# Editing a Nanobody Against a DUF3601 Domain-Containing Protein

The target is a DUF3601 domain-containing protein from a Chitinophagaceae bacterium.

Target sequence: MTLQEFSLLPESDKATFVWSGKFQTYRNEEGFTIMLYKVEDFYVEVYYETNTNKRIAFIPIDKARRAELYFEFILN

Starting nanobody, numbered sequentially along the chain: QVQLVESGGGLVQPGGSLRLSCVDSRSILSKYHSNWYRQAPGKERELVAALLTNGMTFYADSVKGRFTISRDNAKNTVYLQMRDLKPEDTAVYYCNLMSTRPGGKNPWGQGTQVTVSS

Computed backbone of the complex, before any changes:
């Protein structure tokens, strides 16, 4: 499955696919706790609202974007 | 300057146990997410365990069921209890505190070596 194909999946199918992947690390943005999973040849960020732990979104990212976002923790 | 100091590493046989400690000199531990990362030679650093300020914990798949993160705020210490150690757990282990605010500082310890040798 490609990153683009993932983006077109219904939310329940996105969840099933991501939970079969490998949790790697997390980061914070204001108001969000963001969990990073590796899924096949790309990555998925799972956004949770920090105070409620409500899952808000599944955002697929490529390797270059992963490096940008997580540089301090995995590459620095 | 904030200084995190790890201890408790060493050489251990497969199947053995170690408890890593990380002491925070500024006594601010409870205000940060607490993390253990590890890095083997030639590999990226990887998150091993996290303990968030809300009490949630997360573990790398490779260590689930074997490692436990905890903290004692009165002692300003984060722990990583490692059981059933395997050669693939050999790495330098780093304590890290992650700010909950954008632009905040994320201090790191200097690391402690864990070697699991058969």
């Amino acid at each position: 499955m490609t990153l683009q194909e993932f983006s077109l999946l219904p939310e329940s199918d996105k969840a099933t696919f991501v939970w079969s992947g490998k949790f790697q690390t997390y980061r914070n943005e204001e108001g969000f706790t963001i969990m990073l999973y590796k899924v096949e040849d790309f990555y998925v960020e799972v956004y949770y609202e920090t105070n409620t732990n409500k899952r808000i979104a599944f955002i697929p990212i490529d390797k270059a974007r992963r490096a940008e976002l997580y540089f301090e923790f995995i590459l620095n | 300057q904030v200084q995190l100091v790890e201890s408790g590493g060493g050489l251990v046989q497969p199947g053995g146990s170690l408890r890593l400690s990380c002491v925070d000199s500024r006594s601010i531990l409870s205000k940060y997410h607490s993390n253990w990362y590890r890095q083997a030679p030639g590999k990226e650093r990887e998150l091993v365990a996290a303990l968030l300020t809300n009490g949630m914990t997360f573990y790398a798949d490779s260590v689930k069921g074997r490692f436990t993160i905890s903290r004692d705020n009165a002692k300003n210490t984060v722990y990583l209890q490692m059981r059933d150690l395997k050669p693939e757990d050999t790495a330098v282990y780093y304590c890290n505190l992650m700010s909950t605010r954008p632009g905040g500082k994320n201090p790191w310890g200097q690391g402690t070596q864990v070697t699991v040798s058969s």

No measured affinities support what follows: the structures and the binding outcomes alike are computed predictions.

## L52F

Problem: The binder's L52, in CDR2, packs against the target's Y26. The edit swaps this branched aliphatic side chain for a larger aromatic one. How would L52F change the binder's engagement with the target?

Solution: It weakens engagement, by prediction, so the starting design remains the incumbent. F52 has no reliably modelled placement, so its new contacts can't be read. One possible reason is size: the bulkier ring may not fit where leucine did.

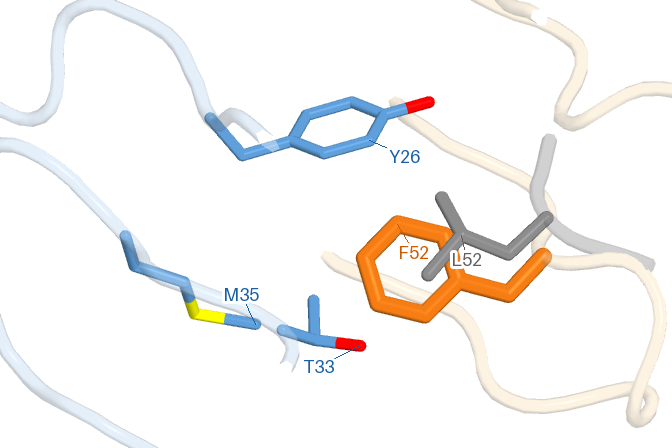
L52F, with the old side chain in gray, the new one in orange and the target's Y26, T33 and M35 in blue. Each close-up shows one of several predicted models, with close polar atoms joined by dashes; the text follows the consensus of the predictions, so the two can differ.

## A50V

Problem: A50, also in CDR2, rests its small methyl group on the target's Y26. Would the A50V variant bind the target weaker than the incumbent, or stronger?

Solution: Stronger, the prediction says, and A50V becomes the incumbent. V50 keeps Y26 and adds the target's F23, plausibly because valine offers more nonpolar surface. The whole pose also shifts. The binder's H33 gains a hydrogen bond to the target's T33, L52 now packs on T33, and N54 bonds to the backbone of T52. In exchange, the framework loses Y37's hydrogen bond to T25 and E44's contacts with R66 and L75.

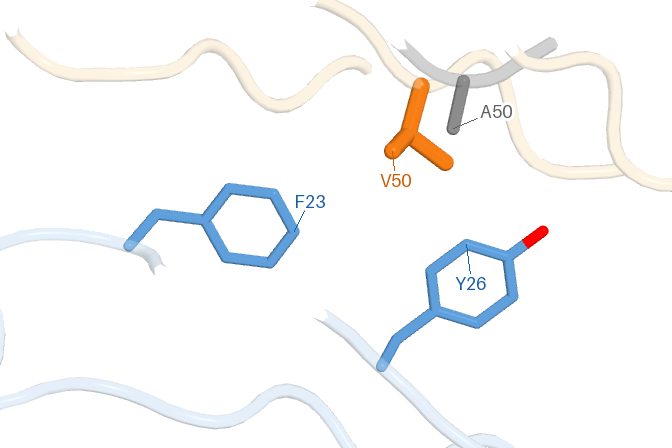
A50V beside the target's F23 and Y26.

## T100N

Problem: T100, in CDR3, packs on the target's T50. Asparagine replaces its methyl and hydroxyl with an amide. Would the T100N variant bind the target less well than the incumbent?

Solution: Yes, much less well, according to the prediction, and the incumbent stays. The model doesn't settle on a trustworthy position for N100. Losing threonine's methyl, which can make nonpolar contact, may be part of the cause.

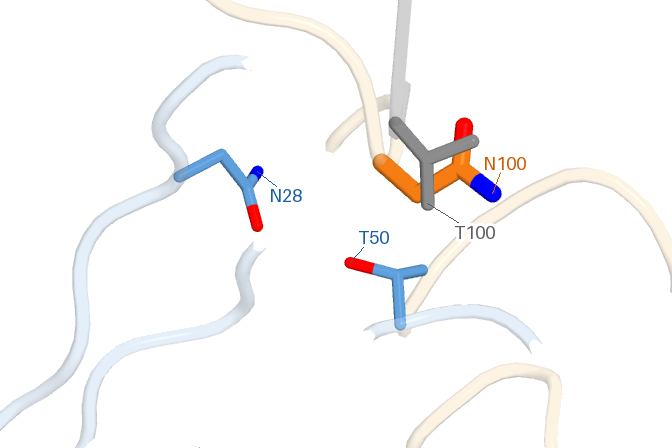
T100N near the target's N28 and T50.

## T100Q

Problem: The same CDR3 threonine, still packed on the target's T50, now meets a longer amide. T100Q: keep or toss, binding-wise?

Solution: Toss; predicted binding worsens by a large margin, and the incumbent is unchanged. Q100 can't be placed with confidence either. Like asparagine, glutamine puts a polar amide where a compact side chain with a methyl had been, which may suit this spot poorly.

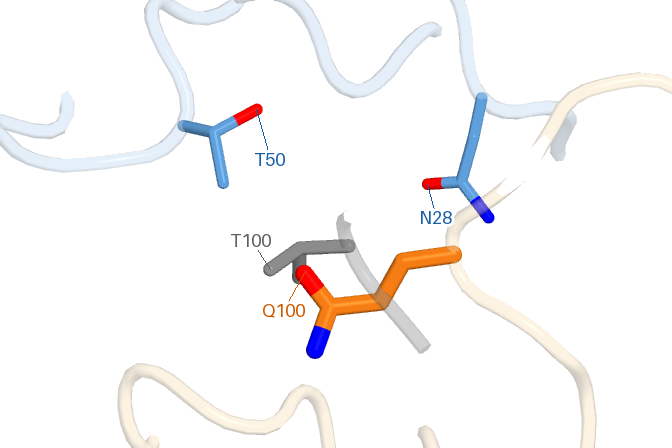
T100Q near the target's N28 and T50.

## F58W with M98Y

Problem: Two residues change together. F58, in CDR2, packs on the target's F23 and M35, while M98, in CDR3, packs on its Y26. Both replacements are aromatic and larger. If we swap in this variant, does the binder hold onto the target any differently?

Solution: Yes, it is predicted to lose much of its hold, so the incumbent stands. Neither new side chain has a dependable modelled position. Added bulk could be to blame, but the round can't say at which residue.

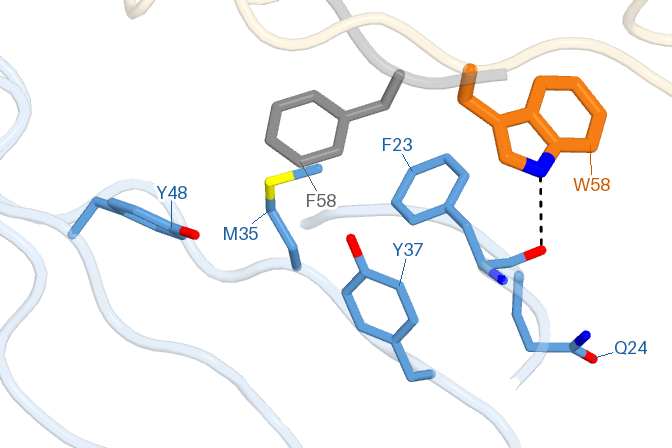
F58W and the target's F23, Q24, M35, Y37 and Y48.

## F58L with Y59F

Problem: F58 again packs on the target's F23 and M35, and its CDR2 neighbor Y59 only grazes F23. The first edit removes an aromatic ring; the second removes a hydroxyl. Should we expect F58L with Y59F to boost binding?

Solution: No, expect a steep predicted decline; the incumbent is kept. The modelled contacts of L58 and F59 are too uncertain to interpret. Loss of the ring at 58 is a reasonable suspect, given how much F58 touches and how little Y59 does, but the edits aren't separated.

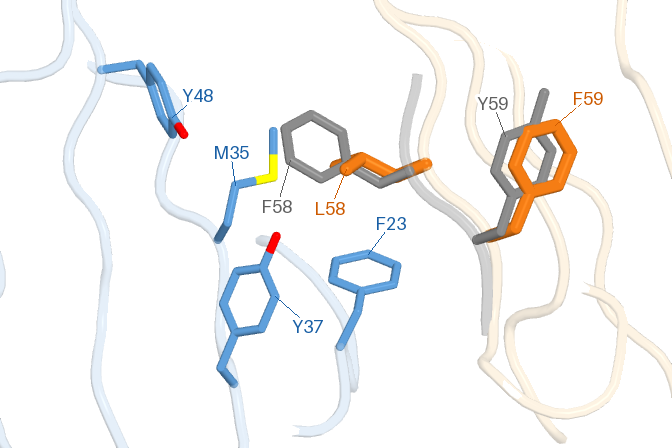
F58L and Y59F near the target's F23, M35, Y37 and Y48.

## N54H with F58I

Problem: N54, in CDR2, hydrogen-bonds to the backbone of the target's T52 and to N53, and packs on T52. F58 keeps its place on F23 and M35. How would N54H with F58I change the binder's engagement with the target?

Solution: It weakens engagement greatly, in the model's estimate, and the incumbent holds. Neither H54 nor I58 is placed clearly enough to show what replaces the old contacts. This pair also takes the aromatic ring from position 58, though the histidine may matter just as much.

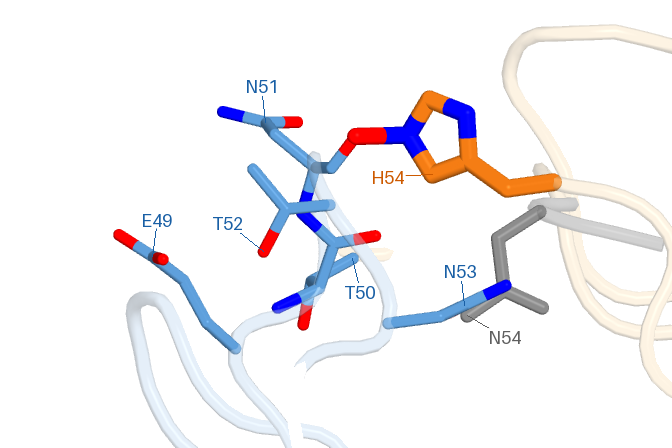
N54H near the target's E49, T50, N51, T52 and N53.

## M56I

Problem: M56, in CDR2, packs on the target's Y48 and N53. Isoleucine is also nonpolar, but branched and shorter in reach. Would the M56I variant bind the target weaker than the incumbent, or stronger?

Solution: Far weaker, most likely, so the incumbent carries on. I56's position is unresolved. Since this edit stands alone and keeps the greasy character, the prediction suggests that being nonpolar is not enough here; methionine's long, flexible shape may matter too.

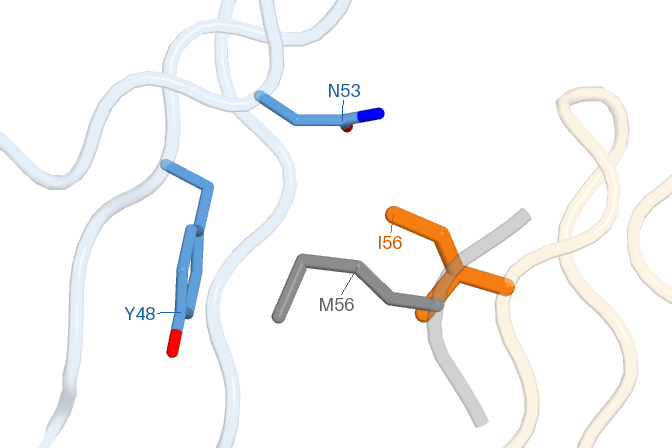
M56I beside the target's Y48 and N53.

## M56D with S99G

Problem: M56 packs on the target's Y48 and N53, and S99, in CDR3, uses its backbone to hydrogen-bond to N28. One edit brings in a negative charge; the other strips a side chain away. Would this variant bind the target less well than the incumbent?

Solution: Yes, a great deal less well, the prediction indicates, and the incumbent is retained. Neither D56 nor G99 can be positioned reliably. A charged group is a poor stand-in for methionine's nonpolar surface, and glycine may loosen the loop, but the two effects can't be told apart.

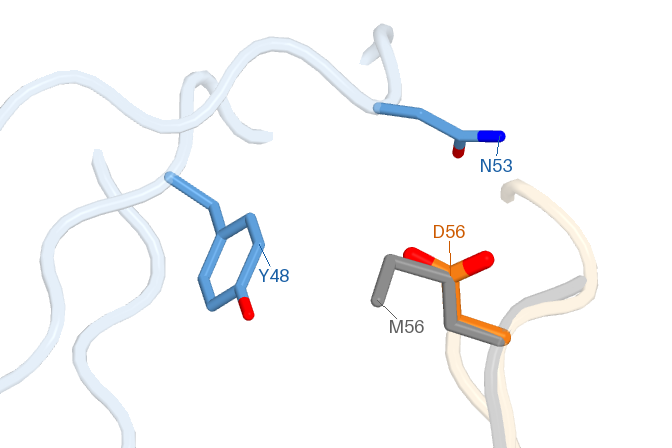
M56D, laid onto the earlier design's pose, beside the target's Y48 and N53.

## T53N

Problem: T53, in CDR2, makes only light contact with the target's T50 and N51. T53N: keep or toss, binding-wise?

Solution: Toss; predicted binding worsens, and the incumbent stays. N53 of the binder makes the same light contacts, so the differences lie nearby. H33 loses its hydrogen bond to the target's N28, and N54 gives up its contacts with T52 while packing on the target's N53. The more polar side chain gains nothing visible to offset this.

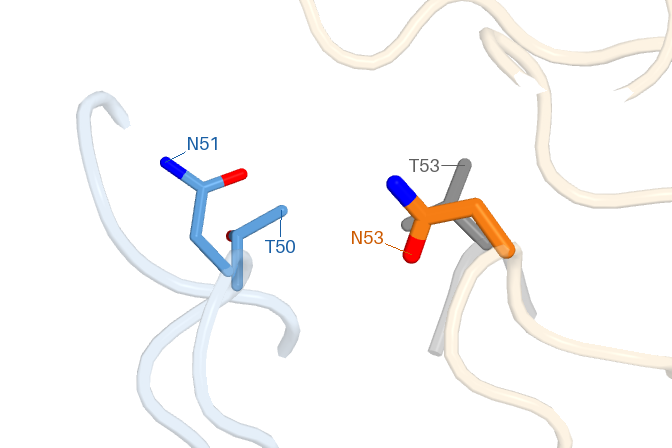
T53N near the target's T50 and N51.

## M56W

Problem: M56 still packs on the target's Y48 and N53, and tryptophan would put a broad aromatic surface there. If we swap in M56W, does the binder hold onto the target any differently?

Solution: Yes, it loses some hold, by prediction, so the incumbent remains. W56 touches the same two residues. Elsewhere, H33 loses its hydrogen bond to the target's T33, and N54 loses its contacts with T52. The extra bulk may disturb these neighbors.

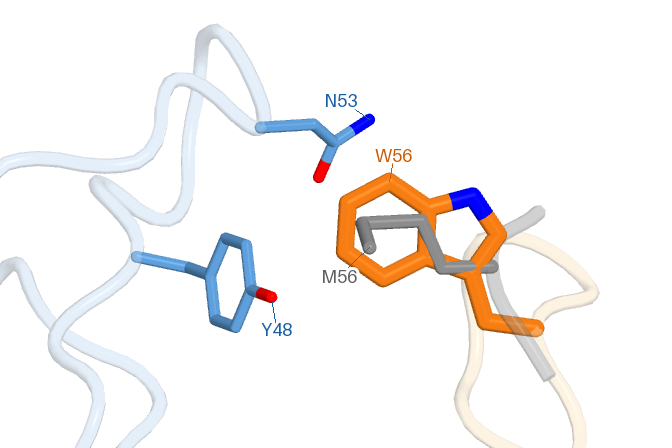
M56W beside the target's Y48 and N53.

## V50A with S99G

Problem: V50 packs on the target's F23 and Y26, and S99 offers its backbone hydrogen bond to N28. The first edit reverses an earlier gain. Should we expect V50A with S99G to boost binding?

Solution: No, expect a large predicted decline; V50 and S99 stay in the incumbent. The new residues have no settled placement. Trimming valine removes nonpolar surface, yet the drop looks larger than that reversal alone would suggest, so S99G may contribute as well.

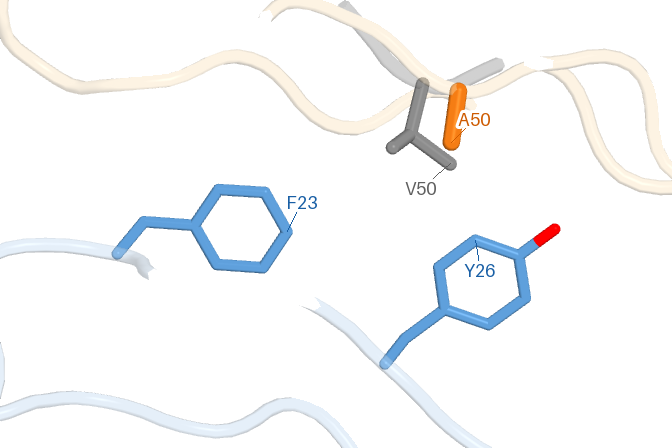
V50A beside the target's F23 and Y26.

## N35L with L52N

Problem: N35, in CDR1, hydrogen-bonds to and packs on the target's Y26, while L52 packs on T33. The pair trades polar for nonpolar at one site and the reverse at the other. How would it change the binder's engagement with the target?

Solution: It weakens engagement severely, in prediction, and the incumbent is untouched. Neither replacement is confidently located. Leucine can't make N35's side-chain hydrogen bond, and asparagine is less suited to nonpolar packing; either could account for the loss.

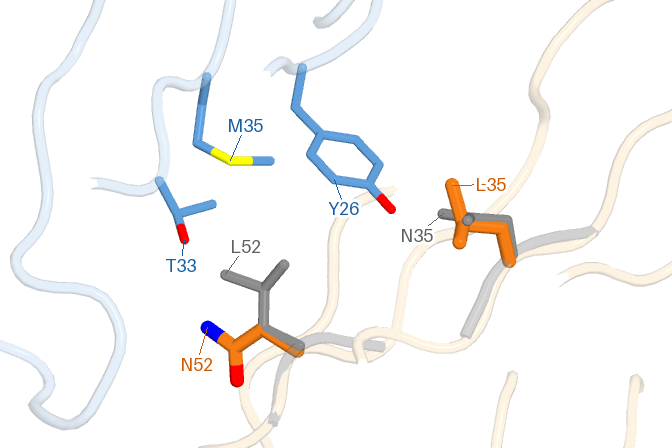
N35L and L52N, laid onto the earlier design's pose, near the target's Y26, T33 and M35.

## H33N

Problem: H33, in CDR1, is a busy residue: it packs on the target's Y26 and T33 and hydrogen-bonds to N28 and T33. Would the H33N variant bind the target weaker than the incumbent, or stronger?

Solution: Much weaker, most likely, so H33 stays in the incumbent. N33's contacts remain unclear in the model. Asparagine can still hydrogen-bond, but it is smaller and has no aromatic ring, so it may not cover both roles.

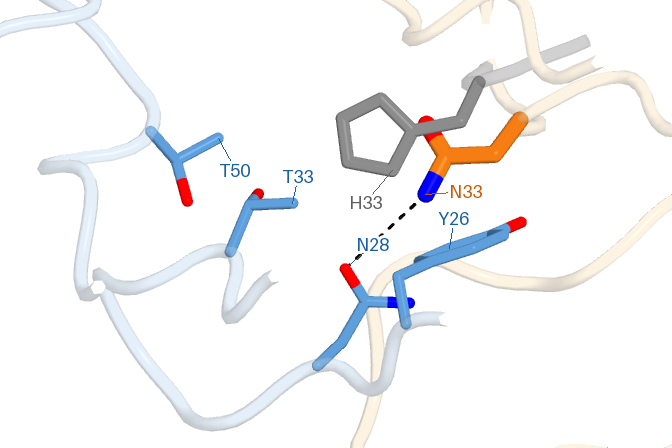
H33N near the target's Y26, N28, T33 and T50.

## T53S

Problem: T53 lightly touches the target's T50 and N51. Serine keeps the hydroxyl and drops the methyl. Would the T53S variant bind the target less well than the incumbent?

Solution: Yes, less well, in the model's view, and the incumbent is kept. S53 still brushes T50 but no longer N51, and neighboring N54 stops packing on T52. The lost methyl may be what counts, as the hydroxyl is still there.

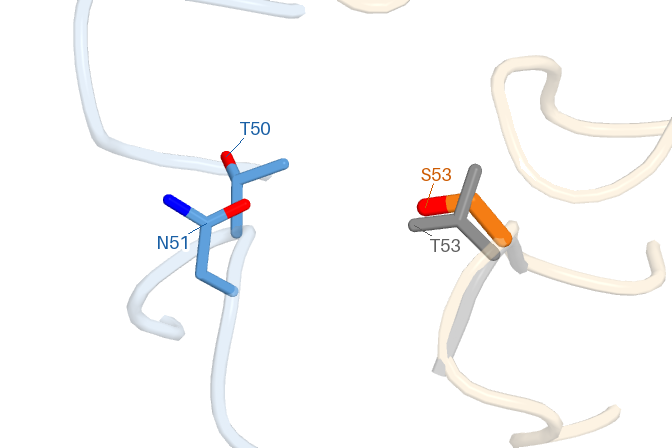
T53S near the target's T50 and N51.

## N54A

Problem: N54 has a hydrogen bond to the backbone of the target's T52, another to N53, and packing on T52. Alanine's side chain can't make either bond. N54A: keep or toss, binding-wise?

Solution: Keep; predicted binding improves, and N54A joins the incumbent. A54 packs on the target's N53 and hydrogen-bonds to it through its own backbone. The small nonpolar side chain may avoid the cost of burying a polar amide, though the contacts alone don't prove it.

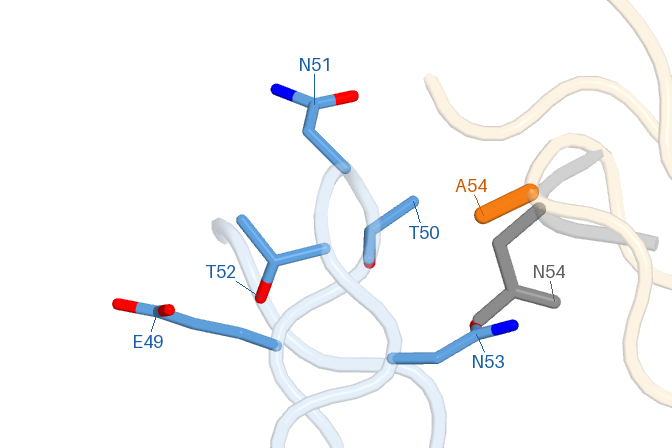
N54A near the target's E49, T50, N51, T52 and N53.

## T53V with M98N

Problem: T53 just reaches the target's T50, and M98 packs on Y26. One edit makes CDR2 less polar; the other makes CDR3 more so. If we swap in this variant, does the binder hold onto the target any differently?

Solution: Yes, it is predicted to hold on far better, and both edits enter the incumbent. V53 now packs properly on T50, while N98 stays on Y26 and adds a hydrogen bond to the target's N28. Each change fits its surroundings, but their shares of the gain are unknown.

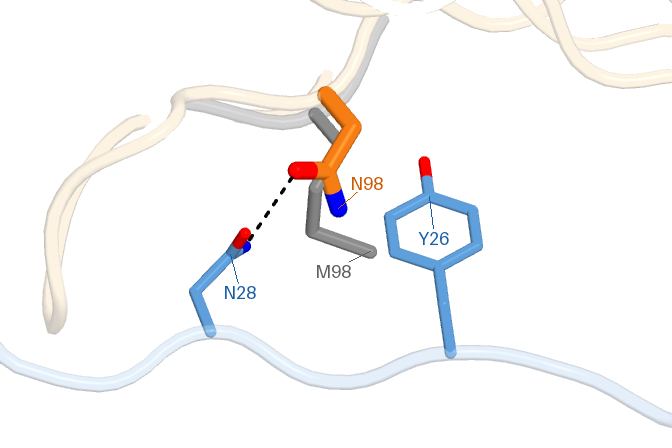
M98N near the target's Y26 and N28.

## F58Y with N98S

Problem: F58 now packs on the target's F23, M35, Y37 and Y48, and N98 packs on Y26 and hydrogen-bonds to N28. Should we expect F58Y with N98S to boost binding?

Solution: No, expect a sharp predicted decline; the incumbent is unchanged. Y58 keeps F23 and M35 but loses Y37 and Y48, and S98 keeps Y26 but loses the bond to N28. Contacts from H33 to T33, L47 to Y26 and V53 to T50 disappear too. An added hydroxyl at 58 and a shorter side chain at 98 are both plausible causes.

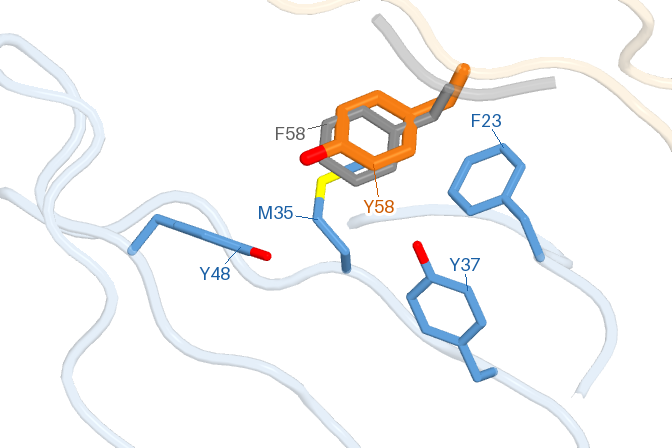
F58Y near the target's F23, M35, Y37 and Y48.

## The Best Design

The overall best is the incumbent carrying A50V, T53V, N54A and M98N, predicted to bind far better than the starting nanobody.

Final nanobody sequence: QVQLVESGGGLVQPGGSLRLSCVDSRSILSKYHSNWYRQAPGKERELVAVLLVAGMTFYADSVKGRFTISRDNAKNTVYLQMRDLKPEDTAVYYCNLNSTRPGGKNPWGQGTQVTVSS

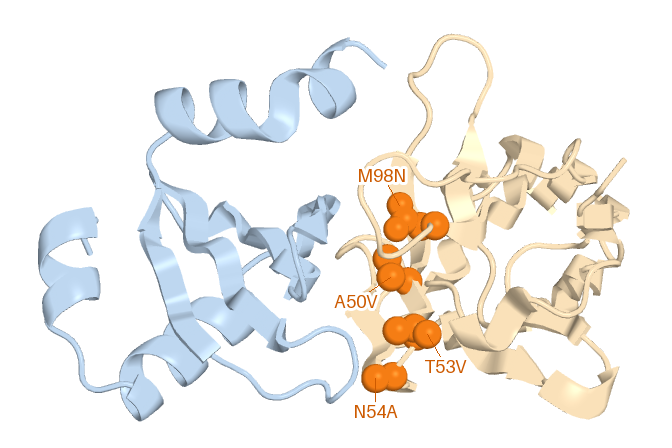
The whole final complex, with the target in pale blue, the binder in pale orange and the changed side chains as orange spheres.

## What This Target Wants From a Binder

The predictions favor a CDR2 that is mostly nonpolar and closely sized to its neighbors. Position 50 does well with valine against the target's F23 and Y26. Position 58 favors phenylalanine, set among F23, M35, Y37 and Y48; tryptophan, leucine, isoleucine and tyrosine all came with large predicted losses, though always alongside another edit. Position 56 favors methionine on Y48 and N53, as isoleucine and tryptophan each fell short alone. Leucine suits position 52, where phenylalanine did worse.

At position 53, serine and asparagine lost ground, while valine arrived with a large gain it shares with M98N. At 54, alanine beat asparagine despite giving up side-chain hydrogen bonds, a reminder that more polar contacts need not mean a better prediction.

The polar needs cluster around the target's Y26, N28 and T33. H33 serves all three, and asparagine couldn't replace it. N35 bonds to Y26, and N98 pairs packing on Y26 with a bond to N28, although neither position was tested alone. In CDR3, threonine at 100 is favored over either amide tried, and S99 is best left in place, since both variants with glycine there fell sharply.

What to avoid, then, is extra bulk at 52 and 56, amides at 100, and polar replacements at 53. Where edits traveled together, test them singly before leaning on the lesson.